The target is Immunity protein 8 from Paenibacillus: MKFDYCEFENESEQSIEIDMGCRFDDEPDELYVIQIMFHKDGTSLGLKLLFNGLDCKYQFKPEEKSSIIDYILHIVPDTAYKDWFEGSLHL
The starting antibody, heavy chain then light chain, each numbered from its own first residue: VH: QVQLVQSGGGVVQPRRSLRLSCAASGFTISNDNMHWVRQAPGKGLEWVAVIFFGDGNQYYADSVKGRFTVSRDNSKNTLYLQMNSLRAEDTSVYYCARDDPSLSGYYSPNFALDTWGQGTLVTVSS VL: QPVLTQPPSASGSPGQRVTISCSGSSSNIGPGRVNWYQQLPGTAPKLLIYSYTKRPSGVPDRFSGSKSGTSASLAISGLQSEDEAVYYCAARYSRFSIRLVFGGGTKLTVL

Backbone model:
Amino acid sequence: MKFDYCEFENESEQSIEIDMGCRFDDEPDELYVIQIMFHKDGTSLGLKLLFNGLDCKYQFKPEEKSSIIDYILHIVPDTAYKDWFEGSLHL
Amino acid sequence: QVQLVQSGGGVVQPRRSLRLSCAASGFTISNDNMHWVRQAPGKGLEWVAVIFFGDGNQYYADSVKGRFTVSRDNSKNTLYLQMNSLRAEDTSVYYCARDDPSLSGYYSPNFALDTWGQGTLVTVSS
Amino acid sequence: QPVLTQPPSASGSPGQRVTISCSGSSSNIGPGRVNWYQQLPGTAPKLLIYSYTKRPSGVPDRFSGSKSGTSASLAISGLQSEDEAVYYCAARYSRFSIRLVFGGGTKLTVL
């Protein structure tokens, strides 16, 4: 699983949506989108894998969740949201 | 300073292949999303393909999927479009274009195409 | 299918203000950030406006963009003869897609 992009959407006082473009190695020509709702304290309020906007009802493996967290933490300092998440995230 | 210089166009028969080149200067091509956009004579712009920075994931318009391949050679700082099984409707001016992440955000795919090549005409004669 | 819809033509006299619309759909294009391109005859497109309202360096401030719902607008004030061109809006097909979509283009004539 490799990541193409990460967008921050639908911000409220307490939460934000993150849309992450990704692809799986066995489907190299197909874009999947990981949709995550985070609370400001770094806890997940929802986690979905979308294909063409439709929920795949995918169960993420622990190593996939760790990769998602690592990617978000890598990019957050370069965004307007650098002060969010206070150094920890949970999926 | 930042420049894209295209080559490789021409007249080609249907079902044949052609490769377009787009040489970049003033920036490192693997750091940006790179696009191909085409324009049929007298028509509007049509998006063809993107190759993402970093891992180089590729995505295509439905009209070219399975026939065209976008790629890059980082050692030559050059973007390519391999066009196979060409059809008359592929006749267009082909542009390469850069998505500058400083305009759209480093990780946002808004595709603000700030730098364009000069265009390369591909004519598929029947 | 939802696409970006532009009027095929627009016109104005020198010094006037002209507005070009770009209409999307609430299901696909509306939340996507809209960019505008100017294409002078015989040349490659040039980025004119990005993210609905922002101007790249070197674009005069008489060019401005705006957003309303699922629509975007390009406004050109102080119209000049060199503004005669085709103007394209562009956005992603939807926020769950990376397919770029262009409007049909608007040919601006300066009278």

Every structure and every binding effect described here is computed by a model, not measured in an experiment.

## Heavy-chain N57G and Y107A

Do the heavy-chain substitutions N57G and Y107A, made together, undermine what the starting design already does well against the target? No, the mutant is predicted to build on it, with a plain gain, and it becomes the working design. In CDR-H2, the N57 side chain hydrogen-bonds to the target's D4 and R23; G57 keeps only a backbone hydrogen bond to D4, while the backbone of neighbouring D55 picks up R23. In CDR-H3, Y107 pairs backbone to backbone with the target's C6 and rests on I75, whereas A107 only grazes both. These contacts don't explain the gain, and nothing here separates the two substitutions.

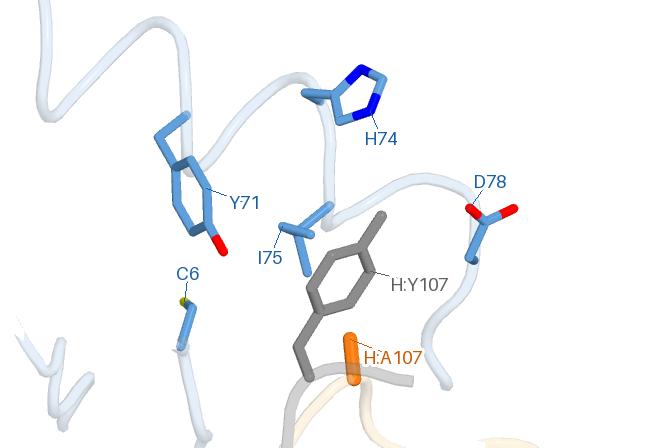
Heavy-chain Y107A near the target's C6, Y71, H74, I75 and D78, with the old side chain gray, the new one orange and the target's residues blue. These views use one predicted model apiece and draw its polar contacts as dashes; the text goes by what most predictions agree on, which may be fewer bonds.

## Heavy-chain G54N and D55S, light-chain F96Y and I98V

What do heavy-chain G54N and D55S, with light-chain F96Y and I98V, do to the strength of the complex? They are predicted to strengthen it, again plainly, and all four carry forward. In CDR-H2, D55 reaches the target's R23 through its backbone; S55 instead hydrogen-bonds to D4 and lies against it. Perhaps a neutral serine suits acidic D4 better than a second negative charge. N54 makes no steady contact, and G57 loses its backbone bond to D4. In CDR-L3, Y96 keeps the ring's packing on V33, L50 and G53, while V98 holds Y5 but gives up L31. The credit belongs to the group.

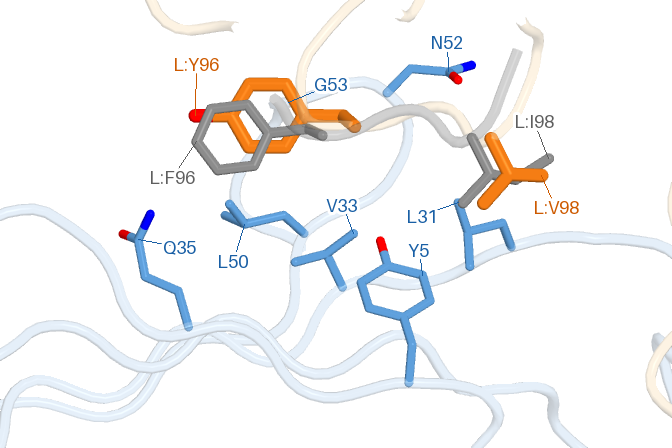
Light-chain F96Y and I98V near the target's Y5, L31, V33, Q35, L50, N52 and G53.

## Heavy-chain F52R

Would heavy-chain F52R disrupt binding to the target? Yes, the model expects severe disruption, and the working design stays as it was. F52, in CDR-H2, packs against the target's D4 and Y5. R52 gains a salt bridge with D4 but leaves Y5, and its neighbours suffer: S55 loses its hydrogen bond and packing on D4, and Y59 loses its packing there too. New backbone bonds from S55 and G56 to R23, and light-chain V98 settling on L31, don't make up for it. The likely lesson is that opposite charge alone cannot replace an aromatic ring here.

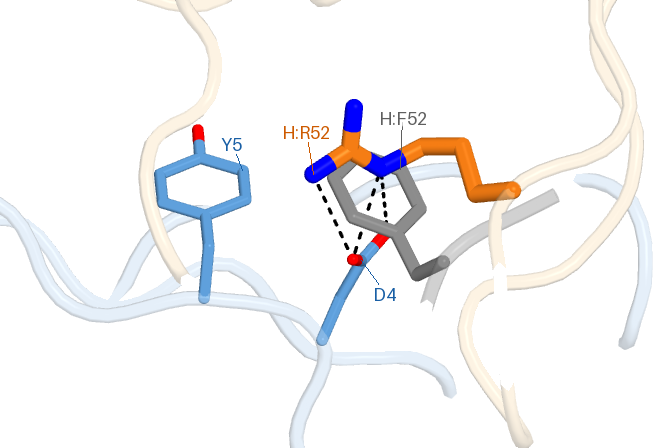
Heavy-chain F52R near the target's D4 and Y5.

## Heavy-chain S55K and light-chain V98Y

Do heavy-chain S55K and light-chain V98Y undermine what the working design already does well? Yes, badly, by prediction, and neither is kept. S55 hydrogen-bonds to the target's D4 and packs on it; K55 merely brushes F3. V98 covers Y5, but Y98 moves to L31, and heavy-chain P109 lets go of Y5 as the whole antibody settles differently. Lysine's positive charge might seem made for D4, yet no salt bridge forms. With two substitutions at once, the blame can't be divided.

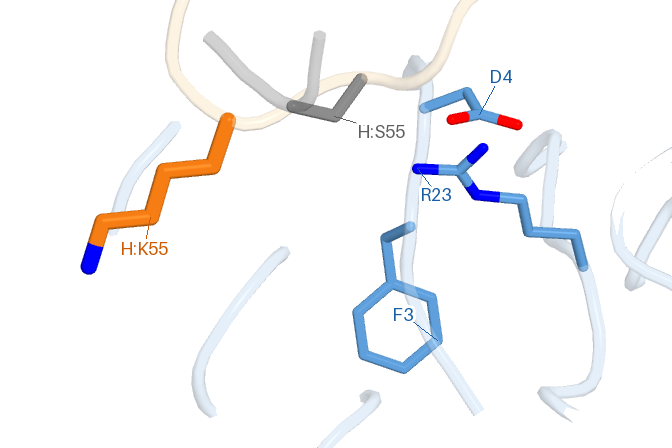
Heavy-chain S55K near the target's F3, D4 and R23.

## Heavy-chain Y59G

What does heavy-chain Y59G do to the strength of the complex? It is predicted to weaken it greatly, so Y59 stays. This CDR-H2 tyrosine hydrogen-bonds to the target's D4 and packs across D4, R23 and L31. With G59 the model can't place the antibody with any confidence, so there are no new contacts to read. This is a single substitution, so the loss belongs to it: glycine has no side chain with which to replace the ring or its hydroxyl, which is probably the cause.

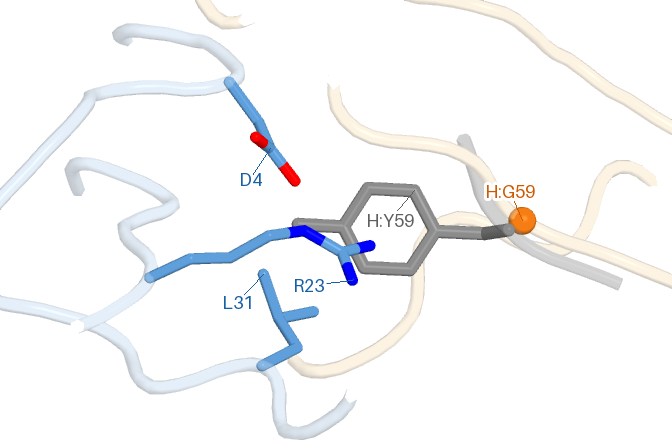
Heavy-chain Y59G near the target's D4, R23 and L31.

## Heavy-chain F52I and light-chain S97F

Would heavy-chain F52I with light-chain S97F disrupt binding to the target? Yes, computed binding falls far, and the working design is unchanged. I52 still touches the target's D4 but no longer covers Y5, possibly because it lacks the breadth of an aromatic ring. In CDR-L3, S97 only skims L31, while F97 packs on N52. Light-chain R92 now leans on Y5, but other contacts go: Y59 leaves R23, light-chain R33 loses a salt bridge with E9, and Y96 slips off V33. Which substitution does more harm remains open.

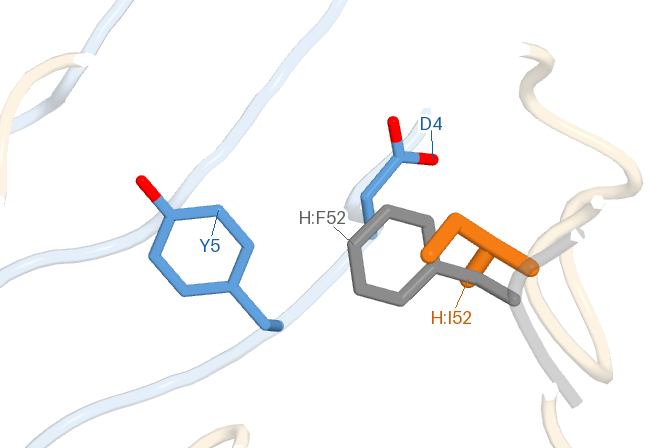
Heavy-chain F52I near the target's D4 and Y5.

## Heavy-chain F52E and light-chain Y96A

Do heavy-chain F52E and light-chain Y96A undermine what the working design already does well? Yes, the predicted loss is large, and both are dropped. F52 packs on the target's D4 and Y5; light-chain Y96 packs on V33, L50 and G53. With both replaced, no dependable placement emerges. Glutamate would bring negative charge towards acidic D4, a plausible source of repulsion, but alanine also removes a ring, and the pair can't be untangled.

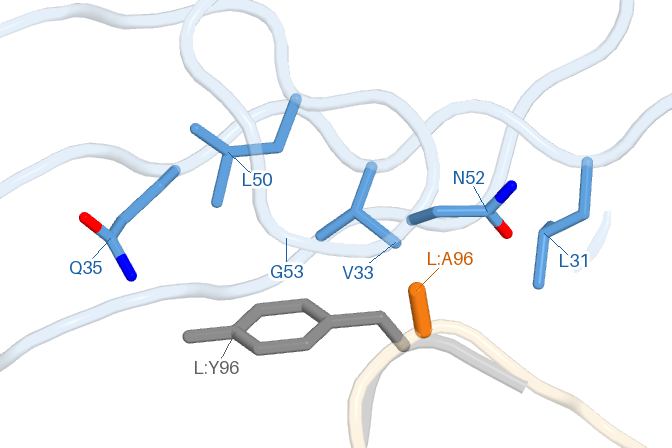
Light-chain Y96A, laid onto the earlier design's pose, near the target's L31, V33, Q35, L50, N52 and G53.

## Heavy-chain P109I

What does heavy-chain P109I do to the strength of the complex? It is predicted to strengthen it plainly, and I109 joins the working design. In CDR-H3, P109 packs on the target's Y5 and E7. I109 keeps both contacts and adds a backbone hydrogen bond to E7. Proline's ring limits the hydrogen bonds its backbone can make, so lifting that limit is a likely reason. Light-chain R92 loses a hydrogen bond to Y5 along the way. As the only substitution, this one earns the credit.

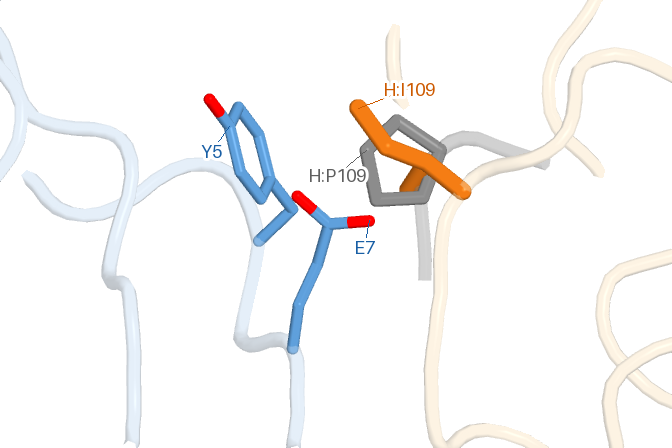
Heavy-chain P109I near the target's Y5 and E7.

## Heavy-chain G57S and Y106G

Would heavy-chain G57S and Y106G disrupt binding to the target? Yes, to a plain but not drastic degree, the model suggests, and the working design holds. S57 looks attractive: it hydrogen-bonds to the target's D4 and R23, where G57 only skims them. But Y106, in CDR-H3, lightly touches C6, I75, D78 and T79, and G106 touches nothing steadily. Nearby, A107 loses its backbone pairing with F8 and its packing on Y81, and Y59 leaves R23. A new salt bridge from light-chain R33 to E7 doesn't rescue the mutant. The losses in CDR-H3 may outweigh serine's gains, though the pairing leaves that unproven.

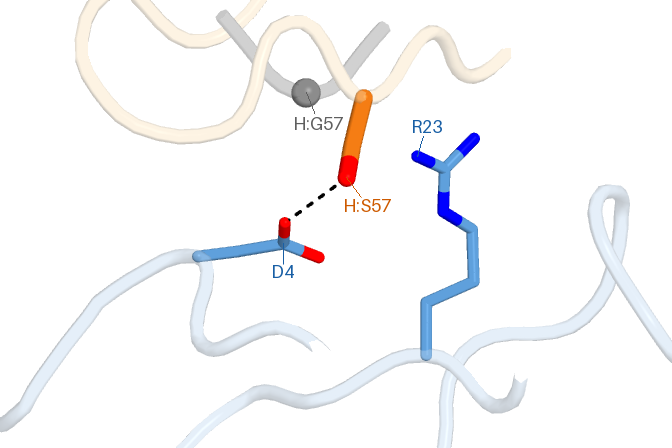
Heavy-chain G57S near the target's D4 and R23.

## Heavy-chain N54G, G105D and A107Y, light-chain Y96L

Do heavy-chain N54G, G105D and A107Y, with light-chain Y96L, undermine what the working design already does well? Yes, heavily, by prediction, and none is kept. A107 pairs with the backbone of the target's F8 and packs on T79 and Y81; Y107 abandons these for I75. G105 brushes D78 and T79, but D105 holds neither, perhaps because its negative charge is unwelcome near D78. N54's faint touch on H74 vanishes, and L96 keeps V33 and L50 but loses G53. S55 also lets go of D4, and I109 of E7, while G57 gains a backbone bond to D4. The four can't be ranked by harm.

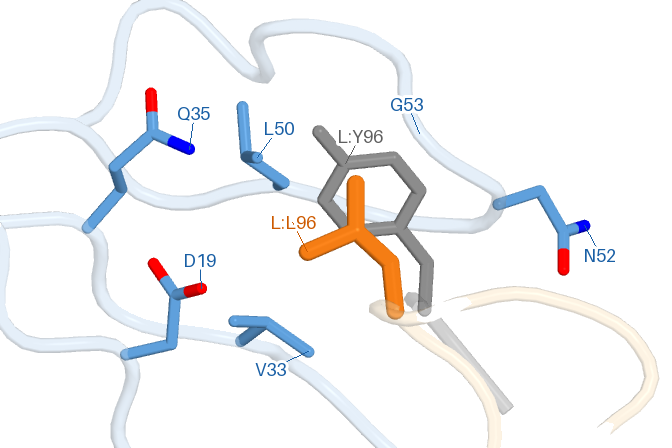
Light-chain Y96L near the target's D19, V33, Q35, L50, N52 and G53.

## Heavy-chain S55K and Y59F, light-chain R95Y and Y96F

What do heavy-chain S55K and Y59F, with light-chain R95Y and Y96F, do to the strength of the complex? They are predicted to weaken it severely, and the working design remains. At stake are the hydrogen bonds of S55 and Y59 to the target's D4, the salt bridges of light-chain R95 with E17 and D19, and the packing of Y96 on V33, L50 and G53. The mutant has no reliable modelled placement. Uncharged Y95 cannot form those salt bridges, a likely contributor, but not one isolated here.

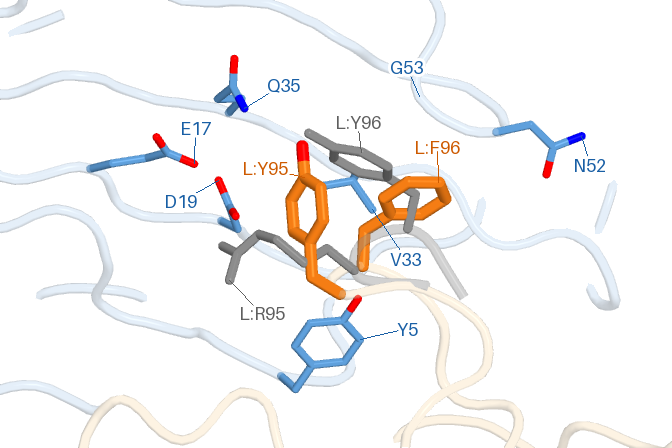
Light-chain Y96F and R95Y, laid onto the earlier design's pose, near the target's Y5, E17, D19, V33, Q35, N52 and G53.

## Light-chain R92E

Would light-chain R92E disrupt binding to the target? Yes, profoundly, according to the model, and R92 stays. This CDR-L3 arginine forms a salt bridge with the target's E7; E92 finds no steady partner. Like charges repel, which probably explains much of the fall. Heavy-chain contacts rearrange too: A107 trades F8 and Y81 for C6, Y106 packs on I75, N110 hydrogen-bonds to E7, and Y59 leaves R23. Here a single substitution carries the whole loss.

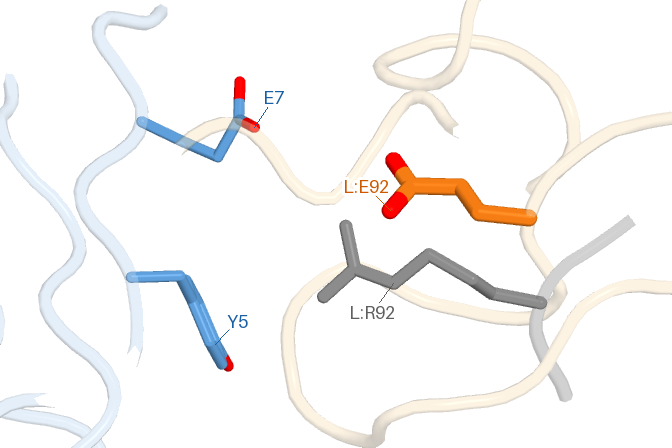
Light-chain R92E near the target's Y5 and E7.

## Light-chain Y96S

Does light-chain Y96S undermine what the working design already does well? Yes, plainly though not drastically, by prediction, so Y96 is retained. The tyrosine packs on the target's V33, L50 and G53. S96 hydrogen-bonds to the backbone of G53 but is probably too small to cover the greasy V33 and L50. Light-chain R95 now packs on D19, which isn't enough to compensate.

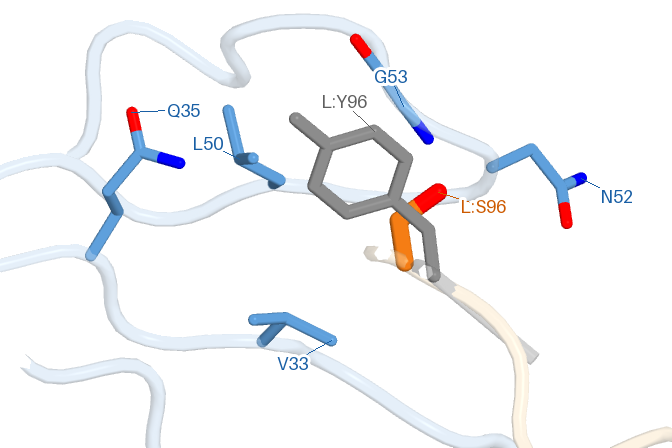
Light-chain Y96S near the target's V33, Q35, L50, N52 and G53.

## Heavy-chain Y106V

What does heavy-chain Y106V do to the strength of the complex? It is predicted to weaken it, plainly, and the tyrosine stays. Y106 has only light contact with the target's C6, I75, D78 and T79; V106 has none that lasts, and I109 loses its packing on E7. Such modest changes explain the drop only in part.

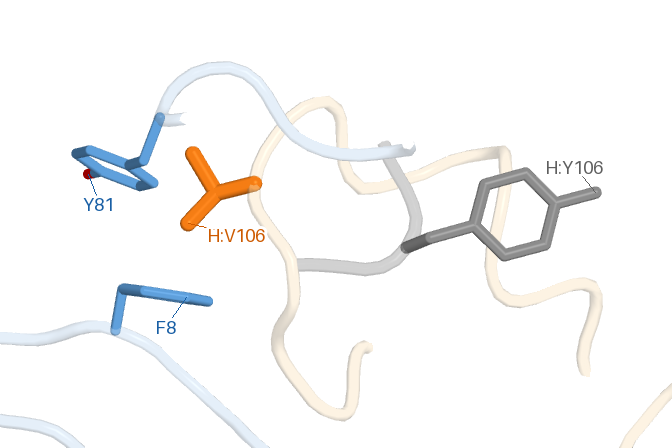
Heavy-chain Y106V, with the old antibody laid onto the new pose, near the target's F8 and Y81.

## Heavy-chain Y59P and Y106T, light-chain R33F and R92M

Would heavy-chain Y59P and Y106T, with light-chain R33F and R92M, disrupt binding to the target? Yes, drastically, the model indicates, and all four are set aside. Y59 anchors on the target's D4, R23 and L31, R92 bridges to E7, and Y106 and R33 make only light contact. The mutant can't be placed confidently. Methionine has no charge to offer E7, a probable part of the loss, but the shares remain unknown.

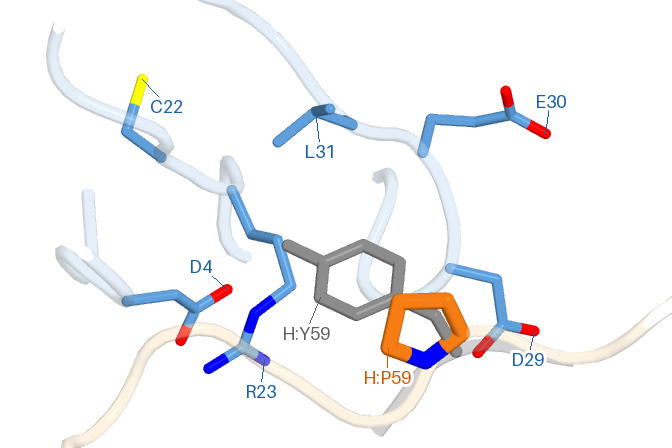
Heavy-chain Y59P, laid onto the earlier design's pose, near the target's D4, C22, R23, D29, E30 and L31.

## Light-chain Y96Q

Does light-chain Y96Q undermine what the working design already does well? No, it is predicted to keep pace, but with no clear gain it isn't adopted. Q96 packs on the target's G53 and gives up V33 and L50. The contacts don't explain why that costs so little.

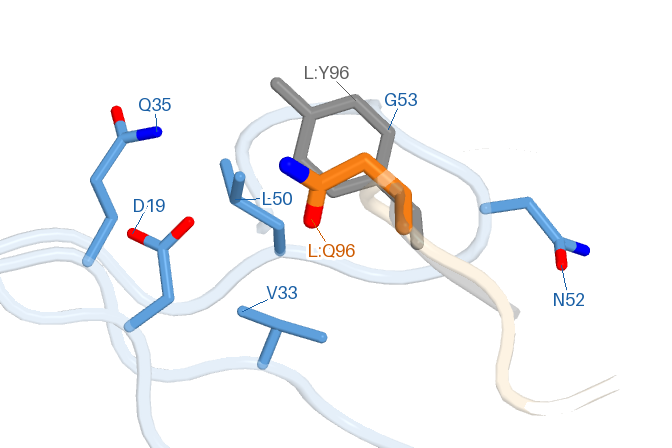
Light-chain Y96Q near the target's D19, V33, Q35, L50, N52 and G53.

## The best design

The overall best is the working design as P109I left it, predicted to bind far better than the start: VH: QVQLVQSGGGVVQPRRSLRLSCAASGFTISNDNMHWVRQAPGKGLEWVAVIFFNSGGQYYADSVKGRFTVSRDNSKNTLYLQMNSLRAEDTSVYYCARDDPSLSGYASINFALDTWGQGTLVTVSS VL: QPVLTQPPSASGSPGQRVTISCSGSSSNIGPGRVNWYQQLPGTAPKLLIYSYTKRPSGVPDRFSGSKSGTSASLAISGLQSEDEAVYYCAARYSRYSVRLVFGGGTKLTVL

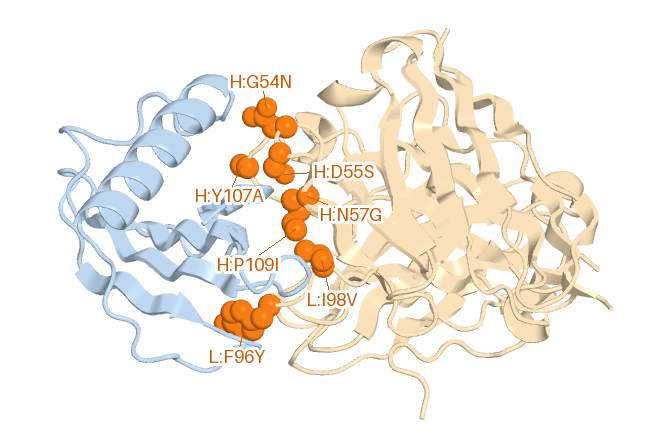
The whole final complex, with the target pale blue, the antibody pale orange, and the side chains that differ from the start shown as orange spheres.

## What this target wants from a binder

The predictions favor answering the target's acidic residues with well-placed positive charge. Light-chain R92 faces E7, and reversing its charge is costly on its own. R95 faces E17 and D19, though its replacement was only tried in company. Heavy-chain K65 bridges to E30 and was never varied.

Around D4, charge is not the answer. Position 52 favors phenylalanine, which also covers Y5: arginine fails alone, and isoleucine and glutamate fail in combinations. Position 59 favors tyrosine, with glycine clearly poor and phenylalanine and proline suspect. Serine suits position 55, while lysine falls both times it appears, always with other changes.

In CDR-H3, isoleucine at 109 is a clear predicted gain, and tyrosine at 106 is worth keeping despite its light touch. Alanine at 107 arrives with a gain, and restoring tyrosine accompanies a loss, so small looks preferable there, with some doubt.

Light-chain position 96 is more forgiving: tyrosine and glutamine look equal, while serine is worse. Above all, avoid negative charge facing E7, and don't trade the rings around D4 for a single new charge or hydrogen bond.